Mutations in a nanobody modeled against Cas6

A surface that mixes nonpolar side chains with charged groups and the polar backbone of a β-strand poses a chemical problem: a binder must displace water from the greasy parts without leaving polar groups buried and unpaired. The site studied here, on the CRISPR-associated endonuclease Cas6 from Bacteroidota, was of this kind. All structures were computed, and every effect on binding should be read as a prediction from them, not a measurement.

Target sequence: MQNEDAAREHDRIGIESGENNVPPRGEPFRRLRVLLVEFSDEIEAHEIPAFRGAIIAKAGREHILFHNHLNEQKYLYRYPLIQYKRIRRHPAIVCLDYGVDQIHNYFENRDWSIHISDRWLEMKIARLQMNQFTIQVWDRDFTYRISNWIALNQENYREYMNLPEGAGRIEYLQRKLTGNILAFAKGINWDVTRPVTVSIQQIEGIRPVTLKGKKVMGFNMVFTCNVFLPNYIGLGKSVSLGYGNVFQINTTNNKE

Starting nanobody sequence: EVQLLESGGGEVQPGGSLRLSCAASGFTISDSMMSWYRQAPGKQREWVSTILPTGMTIYAESVKGRFTISRDNAKNTLYLQMSSLRAEDTAVYYCAKGSPNVTLNLNGSADYWGQGTLVTVKP

Residues were numbered sequentially along each chain, not by an antibody scheme. Each design was made from the parent sequence, meaning the best binder up to that point, and compared with it. All mutations were in the binder, and target residues are identified as such.

As a result of L52P, in CDR2, predicted affinity toward the target was reduced. L52 had rested against target M130, and the proline variant could not be placed reliably. Proline has less reach and restricts the backbone, either of which may have disturbed that contact.

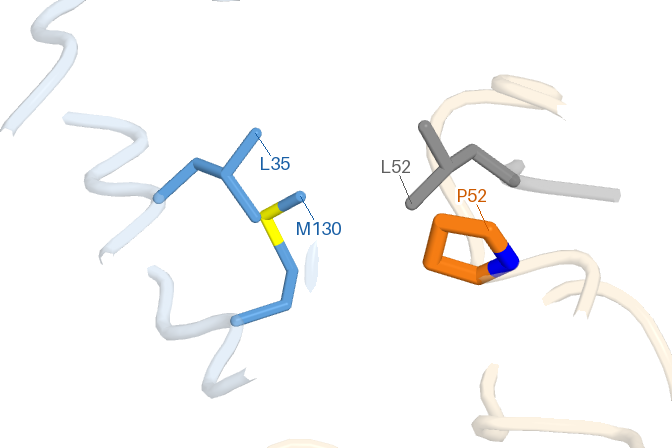
L52P near target L35 and M130, with the old side chain in gray, the new one in orange and target residues in blue. Each close-up shows one of several predicted models, with close polar atoms joined by dashes; the text counts only contacts that most of the models share.

The effect of I58A with L104F on predicted binding was negative. I58 in CDR2 had packed against target F107, W112 and L128, while L104 in CDR3 only grazed target L128. No dependable complex emerged. Alanine may have left the hydrophobic patch uncovered, or phenylalanine may have crowded the strand, but the effects were not separated.

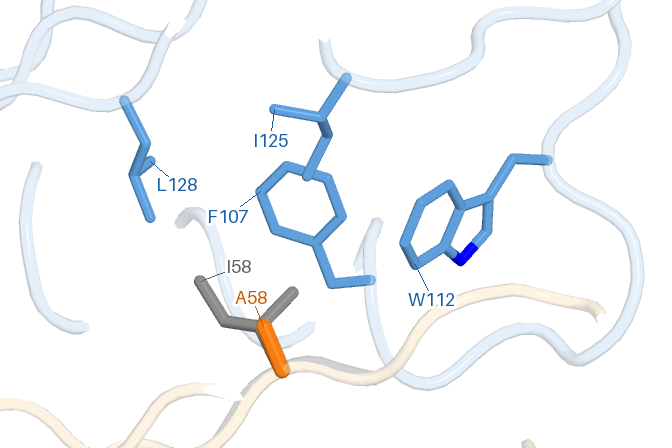
I58A, overlaid on the parent pose, with target F107, W112, I125 and L128.

For P53R with T103N, the computed verdict was unfavorable. P53 in CDR2 had lightly touched target M130, and T103 in CDR3 had hydrogen-bonded to target Q129. The variant's binding mode was uncertain, leaving both the loss of proline's rigidity and a disrupted hydrogen bond as possible causes.

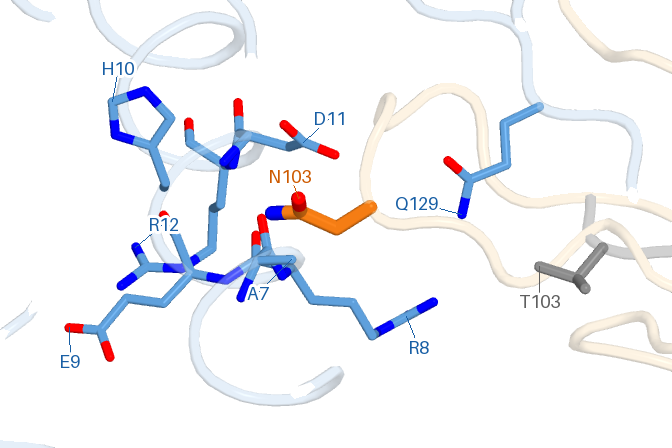
T103N, overlaid on the parent pose, with target A7 through R12 and Q129.

In the models, M33W in CDR1 appeared to compromise binding. The flexible methionine had lain against target L128 and M130, whereas the tryptophan variant found no well-defined placement. A large, rigid indole was probably too bulky for this space.

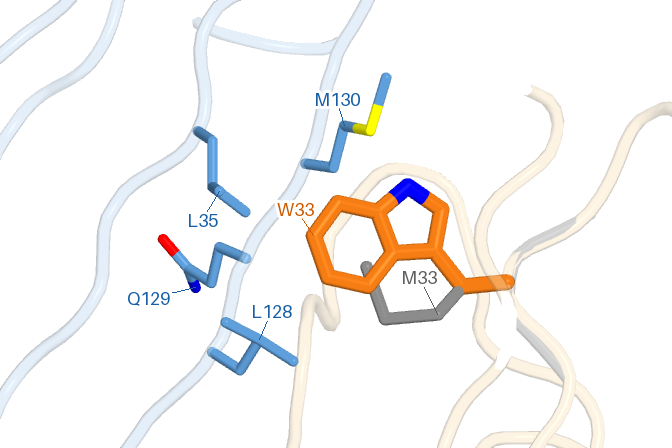
M33W, overlaid on the parent pose, with target L35, L128, Q129 and M130.

Compared with the parent sequence, N101V in CDR3 produced looser predicted binding. N101 had made only marginal contact with target M130 and N131, so its contacts did little to explain why the variant lacked a reliable pose. The polarity or backbone preferences of asparagine may have mattered.

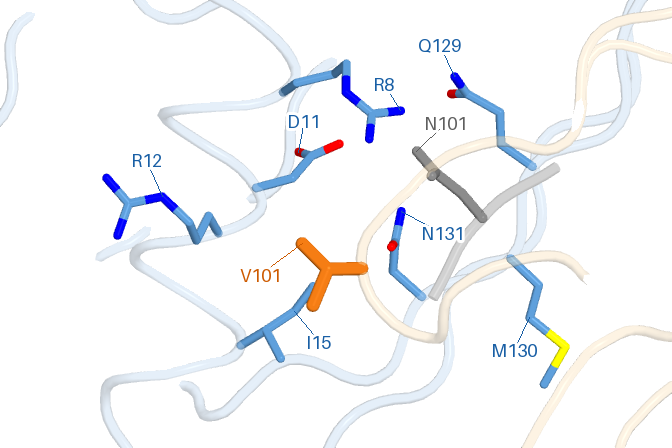
N101V, overlaid on the parent pose, with target residues including R8, D11, M130 and N131.

As a result of N101F, modeled affinity fell. The same light contacts with target M130 and N131 again gave way to an uncertain complex. Since a small and a large hydrophobic residue both fared worse, loss of the amide was a likelier cause than size. The starting design remained the parent sequence.

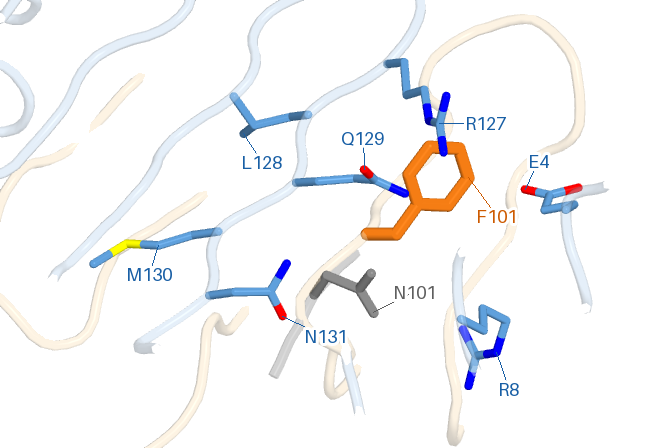
N101F, overlaid on the parent pose, with target E4, R8 and R127 through N131.

The effect of V102N, in CDR3, on predicted binding was strongly positive. Valine had merely brushed target Q129, whereas asparagine packed against target M130 and formed a backbone-to-backbone hydrogen bond with it. Further along the loop, the backbones of binder L104 and L106 paired with those of target L128 and A126, respectively. Binder T54 also gained contact with target M130, although binder T50 lost contact with target L128. Such alternating backbone bonds are typical of β-strand pairing, suggesting that the mutation let CDR3 settle along the edge of the target strand. This design became the parent sequence.

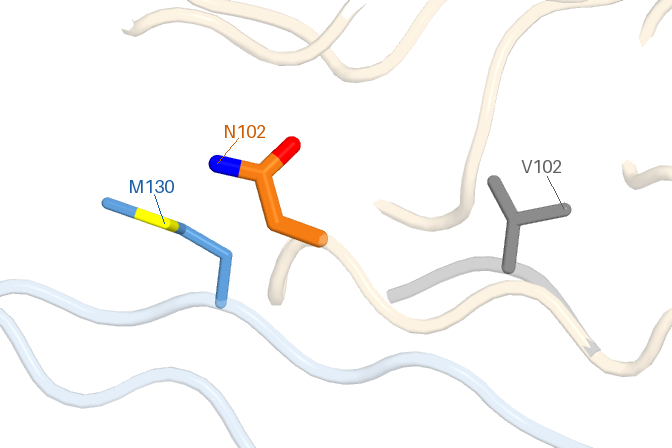
V102N beside target M130, with the previous binder overlaid on the new pose.

For N102L, the predicted binding verdict was unfavorable. Leucine lost the backbone pairing with target M130 and only skimmed target Q129, M130 and N131. The hydrogen bonds from binder L106 to target A126 and from binder K64 to target N109 also disappeared, as did the packing of binder T54 on target M130. Like valine, leucine seemed poorly suited to holding the loop against the strand.

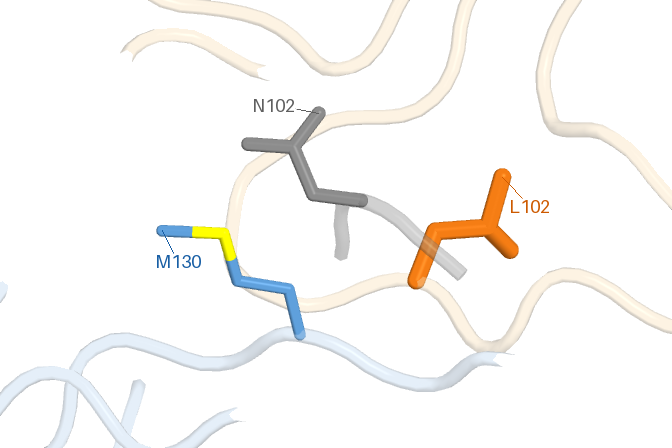
N102L beside target M130.

According to the calculations, M33I appeared to boost binding. Methionine had contacted only target L128 in this parent, while isoleucine reached target L128, Q129 and M130. The backbone of binder N101 also gained a hydrogen bond to target N131. A compact, branched side chain may have fitted the strand more snugly, and M33I was carried forward with V102N.

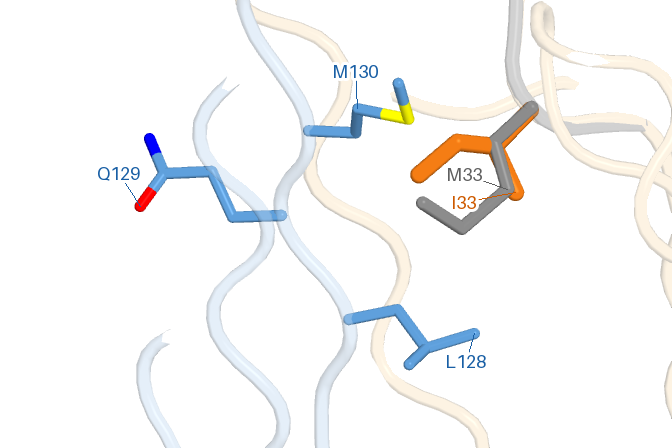
M33I with target L128, Q129 and M130, the previous binder overlaid on the new pose.

Relative to the parent sequence, T54W with N102W produced much looser predicted binding. In CDR2, W54 kept threonine's contact with target R33 but exchanged target M130 for target V100. W102 retained the backbone pairing and lay against target M130 and Q132, but lacked the side-chain hydrogen bond that N102 made to the target M130 backbone in this parent. Binder I33 also lost its packing on target L128 and Q129. The added bulk may have pried the surfaces apart, though neither tryptophan could be blamed individually.

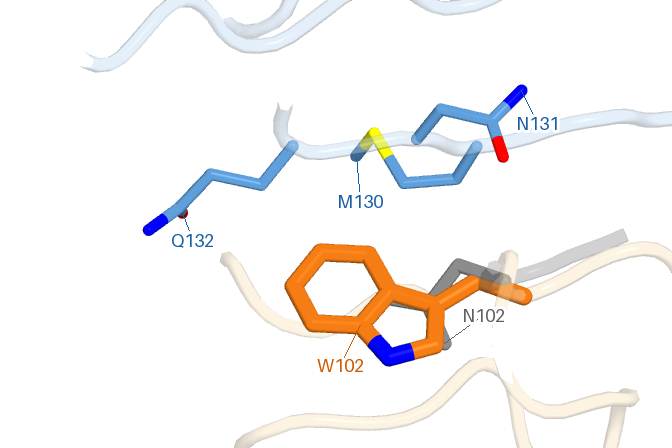
N102W with target M130, N131 and Q132, the previous binder overlaid on the new pose.

As a result of N101Q with N105D, both in CDR3, predicted affinity was neither appreciably gained nor lost. Q101 preserved the hydrogen bond from its backbone to target N131, and D105, like the asparagine before it, scarcely met target A126 and R127. This was consistent with position 101 accepting another amide and position 105 being peripheral. Neither mutation was kept.

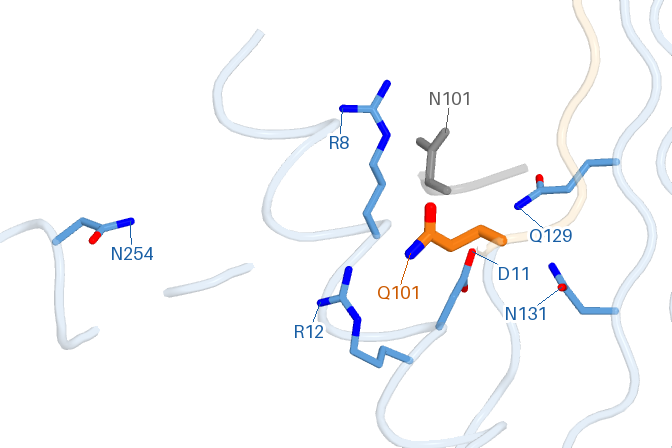
N101Q with target residues including R8, D11, Q129 and N131.

The effect of I33L on modeled binding was positive. Leucine kept isoleucine's contacts with target L128 and M130 and gave up the one with target Q129, so the contacts did not account for the gain. The isomers differ in where they branch, which may have subtly altered the fit. L33 entered the parent sequence.

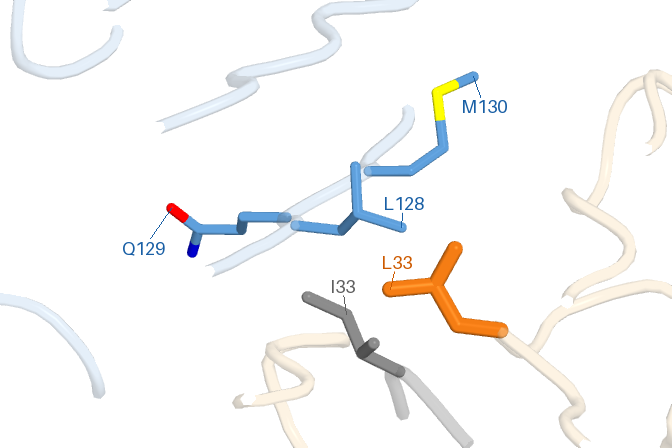
I33L with target L128, Q129 and M130.

For M56N with N102S, the computed verdict was strongly unfavorable. M56 in CDR2 had covered I103, H104 and F107 on a target helix. Of these, asparagine kept only target H104, while adding a hydrogen bond to the backbone of target D101. S102 maintained backbone pairing with target M130 and packed against it, but lost asparagine's side-chain hydrogen bond. Binder N101 lost its bonds to target D11 and N131. New packing of binder N101 on target I15, and of binder I58 on target L128, evidently did not compensate. Reduced nonpolar coverage and a weakened CDR3 network could each have contributed.

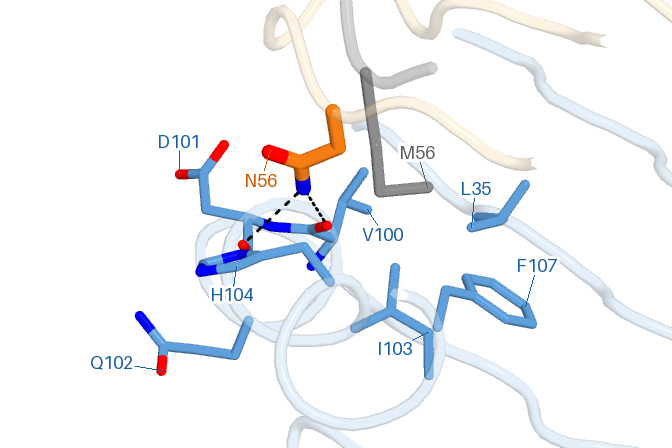
M56N with target residues including D101, I103, H104 and F107.

In the models, T103V with N107V appeared to compromise binding severely. In CDR3, T103 had packed against target R127 and Q129 and hydrogen-bonded to the latter, while N107 had only a glancing contact with target A126. The variant could not be positioned with confidence. Valine resembles threonine in shape but lacks its hydroxyl, making that hydrogen bond a plausible explanation, although a role for N107V was not excluded.

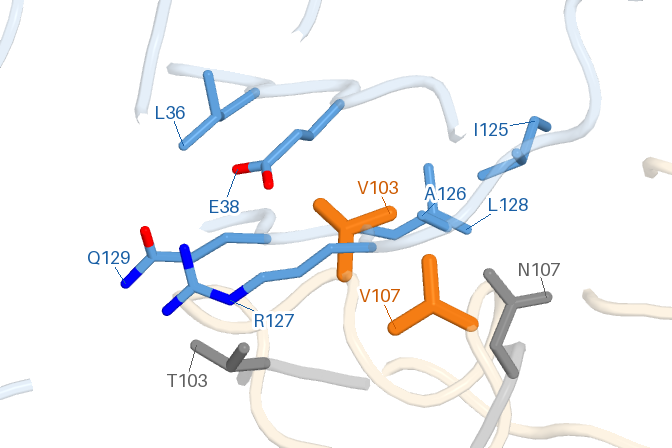
T103V and N107V, overlaid on the parent pose, with target residues including A126, R127 and Q129.

Compared with the parent sequence, S99R in CDR3 produced looser predicted binding. The small, neutral serine had hardly touched target R8, whereas arginine brought another positive charge close to it. Electrostatic repulsion was the likely cost.

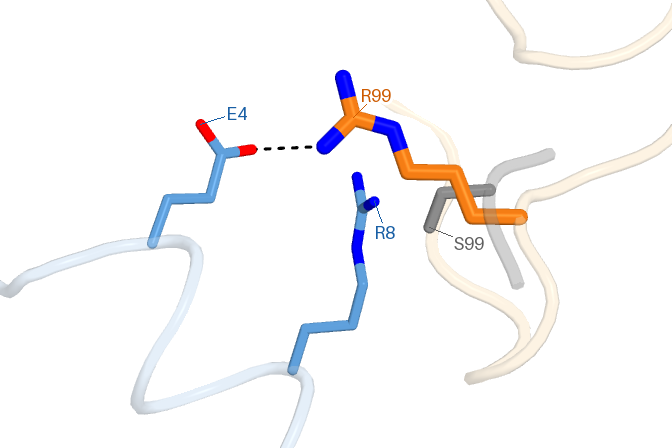
S99R near target E4 and R8.

As a result of L33I with T54S, predicted affinity was gained. I33 kept leucine's contact with target L128 and traded target M130 for target Q129. T54 had been only loosely associated with target R33, V100 and M130 in this parent, while S54 settled against target M130. Binder I58 also regained contact with target L128. Because leucine had outperformed isoleucine when position 54 was threonine, the benefit probably came from serine, alone or in combination with I33. Its smaller size may have allowed CDR2 a closer approach. Both mutations were carried forward.

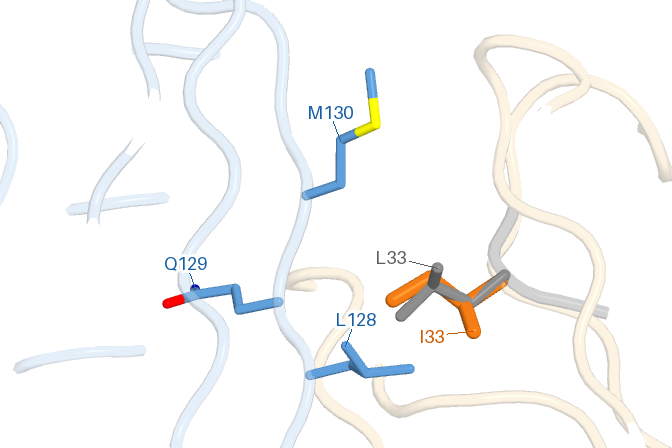
L33I with target L128, Q129 and M130.

The effect of L104I on predicted binding was essentially neutral. Both residues formed the same backbone-to-backbone hydrogen bond with target L128, an interaction that a swap between similar side chains could reasonably leave intact. The parent sequence retained leucine.

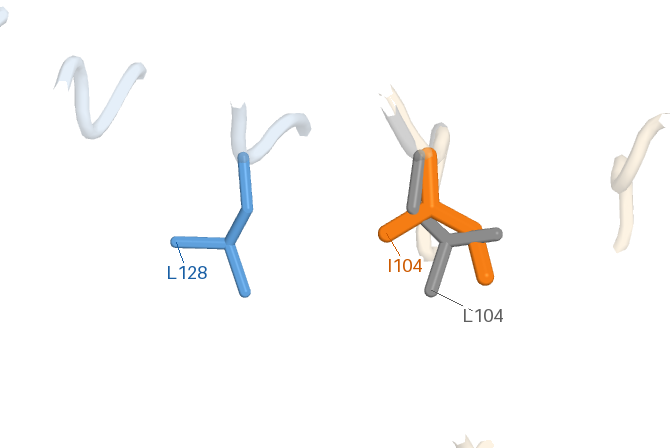
L104I beside target L128.

The best design overall carried M33I, T54S and V102N. It was predicted to bind far better than the starting nanobody, and its interface was modeled with confidence.

Final nanobody sequence: EVQLLESGGGEVQPGGSLRLSCAASGFTISDSIMSWYRQAPGKQREWVSTILPSGMTIYAESVKGRFTISRDNAKNTLYLQMSSLRAEDTAVYYCAKGSPNNTLNLNGSADYWGQGTLVTVKP

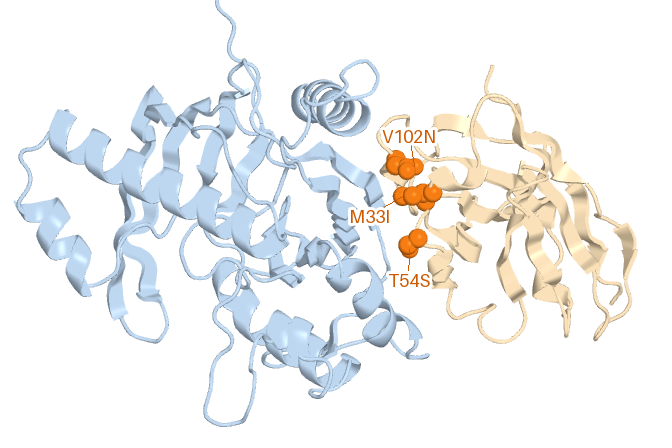
The final complex, with the target in pale blue, the binder in pale orange and the side chains introduced by M33I, T54S and V102N as orange spheres.

Taken together, the predictions favored a binder whose CDR3 ran alongside the target strand, with the backbones of binder positions 102, 104 and 106 paired to target M130, L128 and A126. Asparagine was the preferred residue at 102, where its side chain also bonded to the target backbone, and either leucine or isoleucine served at 104. Their neighbors appeared to need polar groups: an amide at 101, near target D11 and N131, and probably the threonine hydroxyl at 103, facing target Q129. In the final model, binder D111 added a salt bridge to target R8, and framework K64 bonded to target N109 and R110, although neither position was varied.

Beside this polar network, the models favored nonpolar side chains of moderate size: isoleucine or leucine at binder position 33 against target L128, binder L52 against target L35 and M130, and binder M56 and I58 over the patch around target I103, F107 and W112, assisted by framework W47. A small residue suited position 54. The evidence at positions 54, 56, 58 and 103 came only from paired mutations and was therefore less certain. The predictions argued against tryptophan at 33, proline at 52, hydrophobic residues at 101 or 102, and a positive charge at 99 next to target R8.